# Nanobody replacements at a helical face of a polyhydroxyalkanoic acid synthase

The surface covered by this nanobody was mostly helical, with hydrophobic side chains, several charged ones and an arginine from a strand. It belonged to a polyhydroxyalkanoic acid synthase from an unclassified Lysobacter, and the sequence may represent a single domain.

Target sequence: MSHIHLRHAHTFDDAKARAAIDEIAQKLADKLGVVTQWEGNALNFQRSGVQGKIIMHPGELEIDAKLGMLFSAMKSTVESELKRILKDKF

Starting nanobody: EVQLVESGGGLVQPGGSLRLSCAASGFTYYDAIVAWFRQAPGKEREGVSGINLDDGRTYYADSVKGRFTISSDNAKNTVYLQMNSLRPEDTAVYYCARLVFIPGPDGDKFLREYWGKGTLVTVSS

Structure prediction before any mutation:
């Protein structure tokens, strides 16, 4: 099992950051088939082979994802796509 | 019409070798990852090895590094897992899986995954 752990700095306030994360959640659902659910300041996302969360901190996001072995073979591709989505929305 | 077929499983003594094959049919080549998984009785399915068919990068679980080698023959649309120095704990049904990114509108890519039916490997003295 592989892990992706990213931090992404931003200047958005919490409301604006939350709206951007909602857009990211929709992209993740469309592209990877995950379901998403807010729990406090964290957006959980999961599907078979992927389990993770996006955590809101002041001035940054923390992303932690566990990849099942099928997705672990694609770790660098998944990580690059996730970084691209973050850059587009923040 | 899209199929993945594993072959090459069997009974082998500890220290022995087997080569598994994963033949694909009905695919056009897109950005694809092929990975081997295994499931021993009573255990969760675990990843073993993977290969990115586009750039040739390979991935191995720590438990098999140095003993297993993944490779591809694109002309035959086949991926191989060479398993050396086999141990009883390698006993499992081995599955081939293929992840394919299908292009969508405006250059977006969507993930599709395909699984074979598995081939049994038994390592026993």
């Amino acid at each position: 099992m592989s892990h992706i752990h990213l931090r992404h700095a931003h200047t958005f306030d919490d409301a604006k950051a939350r709206a951007a994360i909602d857009e990211i959640a929709q992209k993740l659902a469309d592209k990877l088939g995950v379901v998403t659910q807010w729990e406090g300041n964290a957006l959980n996302f999961q599907r078979s082979g992927v389990q993770g969360k996006i955590i809101m901190h002041p001035g940054e996001l923390e992303i932690d994802a566990k990849l099942g072995m099928l997705f672990s073979a694609m770790k660098s591709t998944v990580e690059s796509e996730l970084k691209r989505i973050l850059k587009d929305k923040f | 019409e899209v199929q993945l077929v594993e072959s090459g499983g069997g009974l082998v003594q500890p220290g022995g070798s087997l080569r598994l094959s994963c033949a694909a049919s009905g695919f056009t080549y897109y950005d694809a990852i092929v990975a081997w998984f295994r499931q021993a009785p009573g255990k969760e399915r675990e990843g073993v090895s993977g290969i990115n068919l586009d750039d040739g990068r390979t991935y191995y679980a720590d438990s098999v590094k140095g003993r297993f080698t993944i490779s591809s023959d694109n002309a035959k649309n086949t991926v191989y897992l060479q398993m050396n120095s086999l141990r009883p704990e390698d006993t499992a049904v081995y599955y081939c899986a293929r992840l394919v990114f299908i292009p969508g509108p405006d250059g977006d890519k969507f993930l599709r995954e395909y699984w074979g039916k598995g081939t049994l490997v038994t390592v026993s003295s």

Every structure and binding effect described here was a computed prediction, not a measurement. Residues are numbered sequentially along each chain, without an antibody numbering scheme, and all replacements were in the nanobody. Each candidate was built from and compared with the reference, the best design up to that point. The first reference was the starting nanobody, which had no reliable pose.

## Gly104Thr and Asp108Gly

With Gly104Thr and Asp108Gly in CDR3, the modelled interface improved, and the candidate became the reference. A pose emerged in which Thr104 grazed target Lys31, while Gly108 lay lightly against target Lys31, Glu81 and Arg84. Such faint contacts explained little, though moving a flexible glycine may have changed the loop's shape.

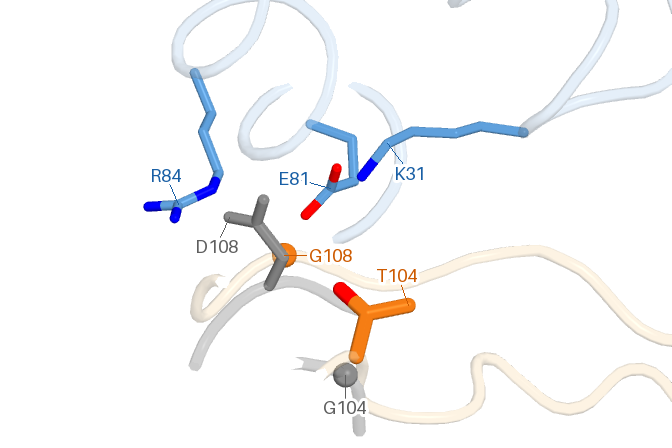
Asp108Gly and Gly104Thr near target Lys31, Glu81 and Arg84, with the old binder laid onto the new pose, old side chains gray, new ones orange and target residues blue. Only one of the repeated predictions is pictured each time, with dashes for its possible hydrogen bonds; some don't hold up in repeat predictions, and the text doesn't count them.

## Asn52Lys and Lys109Pro

Pairing Asn52Lys in CDR2 with Lys109Pro in CDR3 made the modelled interface deteriorate. Asn52 had hydrogen-bonded to the backbone of target Ala73, and Lys109 had rested on target Glu81 with a backbone hydrogen bond. No dependable pose remained. Proline lacks an amide hydrogen and restricts the backbone, making it a plausible but unproven cause.

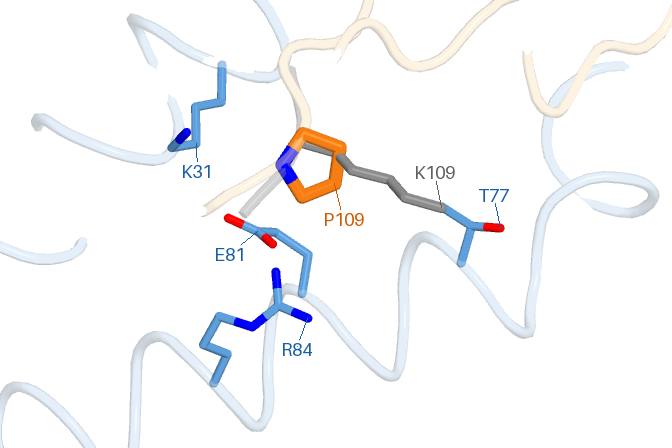
Lys109Pro with target Lys31, Thr77, Glu81 and Arg84.

## Phe101Tyr and Asp106Ser

The modelled interface deteriorated sharply with Phe101Tyr and Asp106Ser, both in CDR3. Phe101 had nestled among target Leu32, Met74, Thr77 and Val78, while Asp106 had made a backbone hydrogen bond with target Arg84. The pose again became uncertain. A hydroxyl in that largely nonpolar patch, or the loss of an acid near basic residues, could have been responsible.

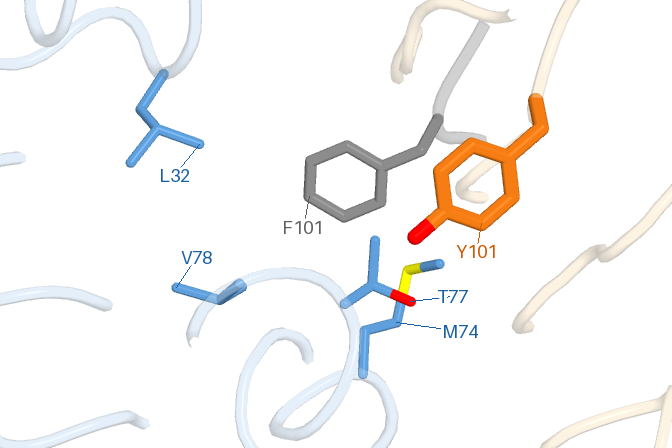
Phe101Tyr laid onto the earlier design's pose, with target Leu32, Met74, Thr77 and Val78.

## Asn52Lys and Tyr59Leu

Asn52Lys and Tyr59Leu, both in CDR2, improved the modelled interface greatly and gave a new reference. Lys52 leaned on target Ala73 in place of the former hydrogen bond. Tyr59 had reached only Ala73, whereas Leu59 also met target Met69 and Leu70, a natural match for an aliphatic side chain. Lysine at 52 was evidently tolerable, which strengthened the earlier suspicion of Pro109.

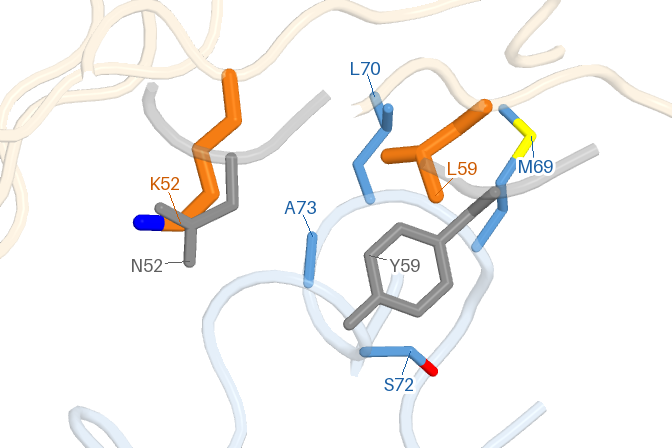
Tyr59Leu and Asn52Lys with target Met69, Leu70, Ser72 and Ala73.

## Gly50Asn

On its own, Gly50Asn in CDR2 caused a large deterioration of the modelled interface. Gly50 had only brushed target Leu70. Asn50 added a hydrogen bond to the target's Met69 backbone, but binder Ala35 lost Leu70, and binder Leu59 lost Leu70 and Ala73. The added side chain probably crowded out more valuable packing.

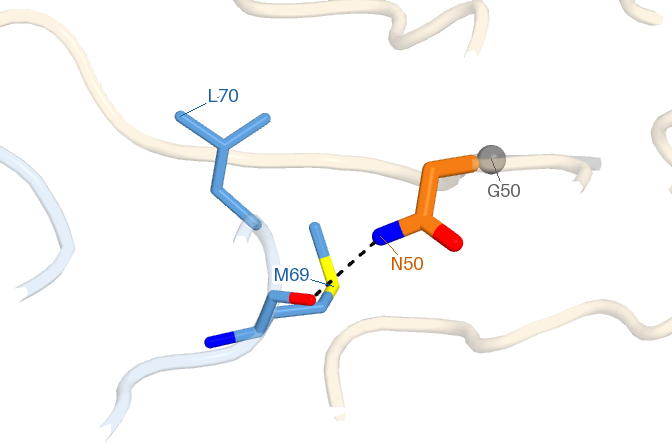
Gly50Asn beside target Met69 and Leu70.

## Phe110Ala

The modelled interface improved with Phe110Ala in CDR3, and this candidate took over as the reference. Alanine still touched target Lys31, as the ring had. Elsewhere, binder Thr104 and the Lys109 backbone gained hydrogen bonds to Lys31, and binder Asp106 formed a salt bridge with target Lys27. Removing bulk apparently let the loop settle against these lysines.

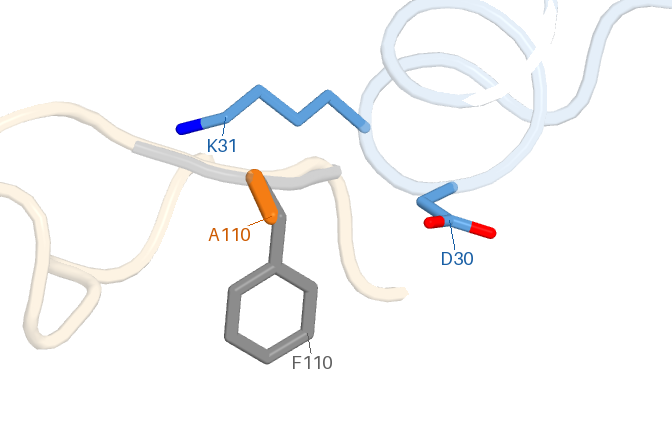
Phe110Ala next to target Asp30 and Lys31.

## Ile33Val and Leu111Tyr

Ile33Val in CDR1 and Leu111Tyr in CDR3 together improved the modelled interface, and both were carried forward. Val33 kept isoleucine's contact with target Met74. Tyr111 retained leucine's backbone-to-backbone hydrogen bond with target Lys31 and its contact with Phe71, while extending to target Leu32, Arg47 and Met74. That reach may have outweighed binder Leu99 leaving Met74 and binder Lys109 losing its bond to Lys31.

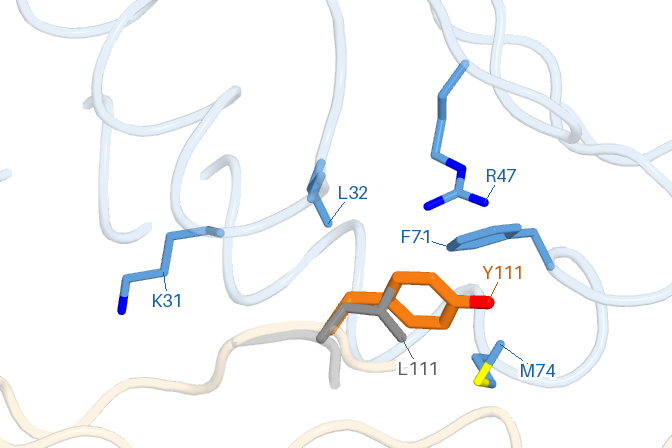
Leu111Tyr among target Lys31, Leu32, Arg47, Phe71 and Met74.

## Tyr111Asn

Tyr111Asn made the modelled interface deteriorate severely. Asparagine preserved the backbone bond and still met target Leu32 and Phe71, but no longer reached Arg47 or Met74. Binder Leu59 also slipped off target Leu70. This single replacement showed that the side chain mattered, presumably because a small amide could not cover the surface that the ring had.

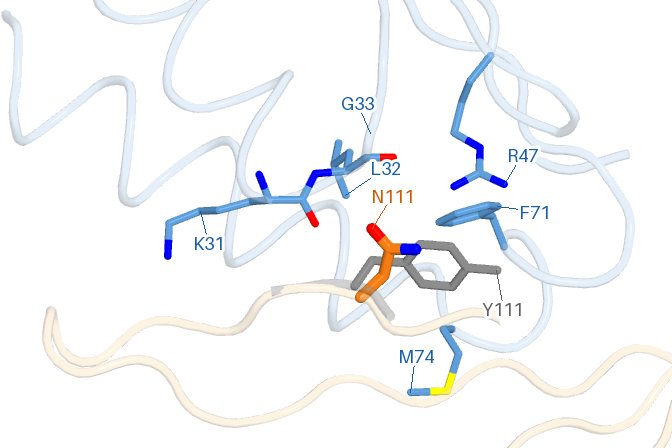
Tyr111Asn with target Lys31, Leu32, Gly33, Arg47, Phe71 and Met74.

## Leu59Phe and Leu99Asn

A deterioration of the modelled interface followed Leu59Phe in CDR2 and Leu99Asn in CDR3. Phe59 kept target Met69 and Leu70 and added Ala73. Asn99 stayed on Leu70, where binder Val33 gained contact and Ala35 lost it. The contacts offered no clear explanation, although a polar amide may have been a poorer partner for leucine.

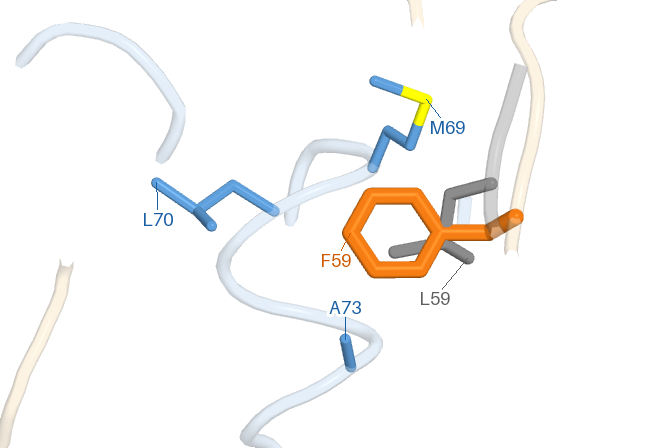
Leu59Phe with target Met69, Leu70 and Ala73.

## Leu59Tyr and Tyr111Leu

When Leu59Tyr and Tyr111Leu restored the starting residues, the modelled interface deteriorated. Tyr59 touched target Met69 and Ala73 but missed Leu70. Leu111 kept the backbone bond and target Phe71, giving up Leu32, Arg47 and Met74. Binder Leu99 picked up Phe71 and Met74, seemingly without making up the difference.

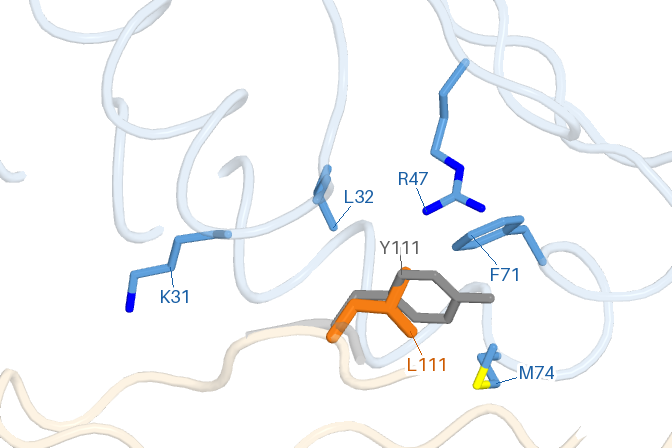
Tyr111Leu with target Lys31, Leu32, Arg47, Phe71 and Met74.

## Lys109Gly and Ala110Ser

Lys109Gly and Ala110Ser in CDR3 led to a steep deterioration of the modelled interface. Position 109 lost both its packing and its backbone bond with target Glu81, and the new residues merely skimmed target Lys31. Binder Lys52, Leu59 and Phe101 also shed contacts, suggesting that a looser loop had shifted the whole nanobody.

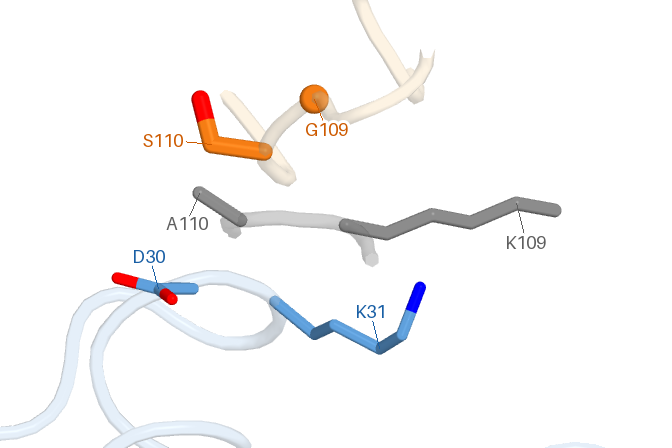
Lys109Gly and Ala110Ser near target Asp30 and Lys31, with the old binder laid onto the new pose.

## Phe101Val and Glu113Phe

With Phe101Val and Glu113Phe in CDR3, the modelled interface deteriorated markedly. Phe101 had spanned target Leu32, Phe71, Met74, Thr77 and Val78, but the shorter valine reached only Met74. Phe113 lay against target Arg47 and Leu70, at the cost of glutamate's salt bridge with Arg47. Either loss could have accounted for the result.

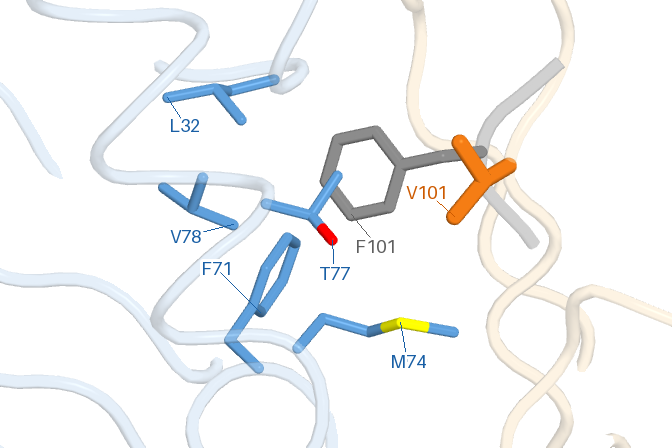
Phe101Val with target Leu32, Phe71, Met74, Thr77 and Val78.

## Lys109Arg and Tyr111Asp

The modelled interface deteriorated heavily under Lys109Arg and Tyr111Asp. Arg109 kept the backbone bond to target Glu81 but not the packing. Asp111 formed a salt bridge with target Arg47 and lost Met74. Its charge also sat against target Leu32 and Phe71, where shedding water was probably costly, though the two replacements were not separated.

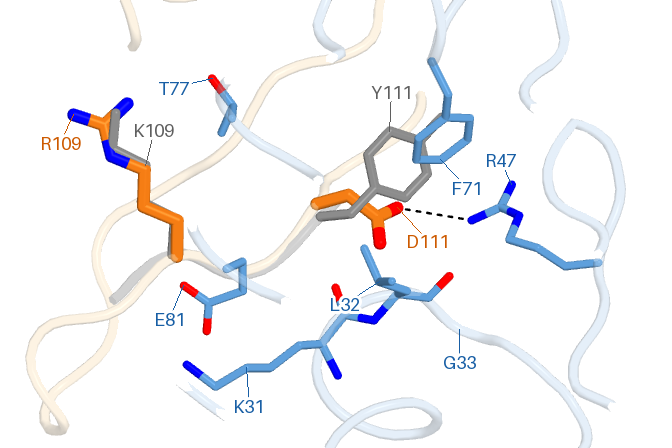
Tyr111Asp and Lys109Arg with target Lys31, Leu32, Gly33, Arg47, Phe71, Thr77 and Glu81.

## Asp31Lys and Gly50His

Asp31Lys in CDR1 and Gly50His in CDR2 produced a large deterioration of the modelled interface. Binder Asp31 had only grazed target Thr77, and its lysine replacement found no stable contact. His50 hydrogen-bonded to the target's Met69 backbone and pressed on Met69 and Ala73. As with Asn50, binder Ala35 and Leu59 came off target Leu70, again suggesting crowding.

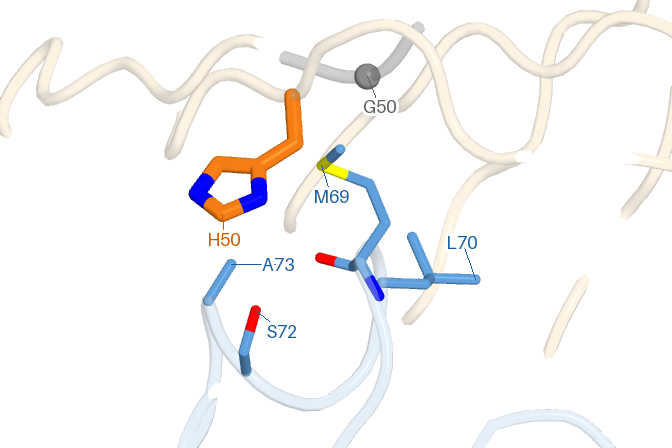
Gly50His beside target Met69, Leu70, Ser72 and Ala73.

## Arg57Tyr and Gly107Pro

After Arg57Tyr in CDR2 and Gly107Pro in CDR3, the modelled interface deteriorated substantially. Tyr57 made firmer contact with target Ala73 than arginine had, and position 107 traded a faint touch on target Arg84 for a backbone bond to target Lys31. However, binder Lys52, Leu59 and Phe101 lost target Ala73, Leu70 and Leu32, respectively. The local gains apparently came with a poorer overall fit.

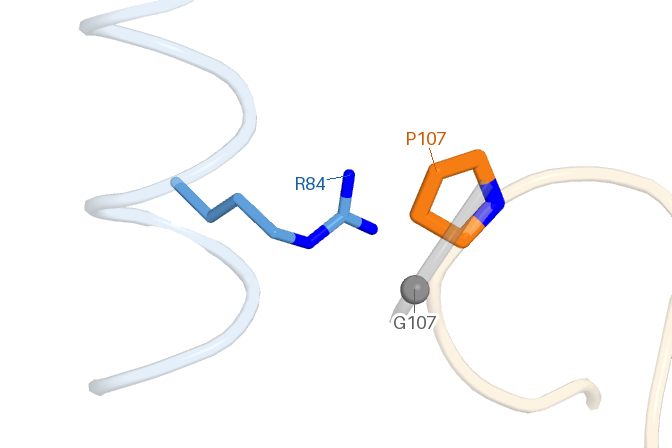
Gly107Pro near target Arg84.

## Tyr111Trp

Tyr111Trp alone made the modelled interface deteriorate sharply. Tryptophan kept the backbone bond and target Leu32 and Phe71, but exchanged Arg47 and Met74 for Thr77, Val78 and Glu81. It thus seemed to intrude on the patch occupied by binder Phe101, which lost Leu32. Binder Lys52 and Leu59 also parted from target Ala73 and Leu70.

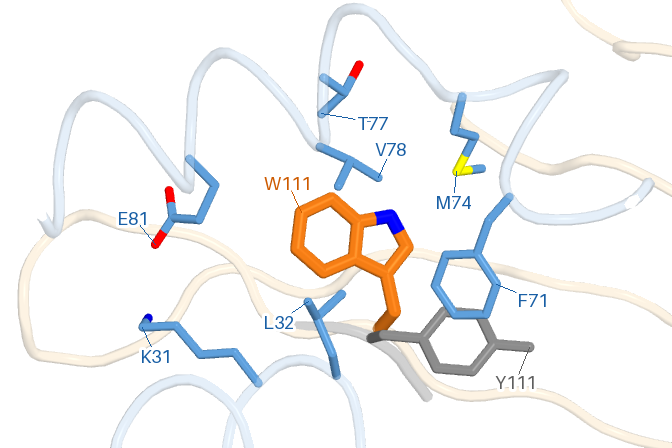
Tyr111Trp with target Lys31, Leu32, Phe71, Met74, Thr77, Val78 and Glu81.

## The final design and what the predictions favored

The best design was the reference established by Ile33Val and Leu111Tyr, which also carried Asn52Lys, Tyr59Leu, Gly104Thr, Asp108Gly and Phe110Ala. Its modelled interface was confidently predicted and greatly improved over the start.

Final nanobody: EVQLVESGGGLVQPGGSLRLSCAASGFTYYDAVVAWFRQAPGKEREGVSGIKLDDGRTLYADSVKGRFTISSDNAKNTVYLQMNSLRPEDTAVYYCARLVFIPTPDGGKAYREYWGKGTLVTVSS

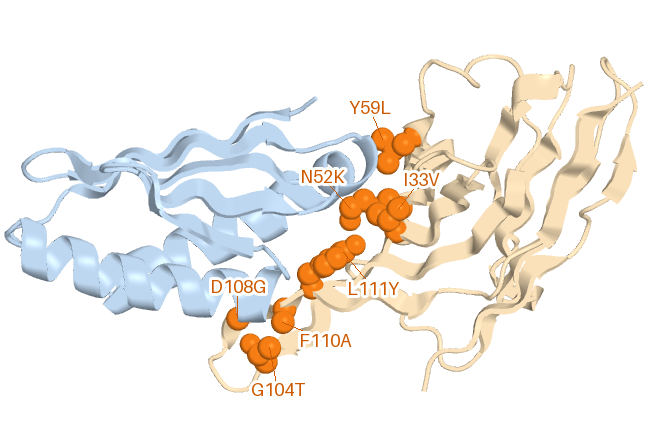
The whole final complex, with the target pale blue, the binder pale orange and side chains that differ from the start as orange spheres.

The predictions favored close nonpolar packing across the target's helices. Binder Phe101 covered the patch from target Leu32 to Val78, and Tyr111 spanned target Leu32, Arg47, Phe71 and Met74. At 111, smaller polar and larger aromatic side chains both fared far worse. Binder Ala35, Phe37, Leu59 and Leu99 surrounded target Leu70, with glycine at 50 apparently leaving them room. Binder Val33 and Lys52 rested on target Met74 and Ala73.

Around this core, the predictions favored a small alanine at 110 and retained complementary polar groups. Binder Asp106 paired with target Lys27 and Lys31, Thr104 with Lys31, Lys109 with Glu81, and Glu113 with Arg47. The changes to avoid were added bulk at 50 and, less certainly because they came in pairs, prolines at 107 or 109 and departures from Phe101. New hydrogen bonds or salt bridges did not rescue candidates that disturbed the packing on target Leu70.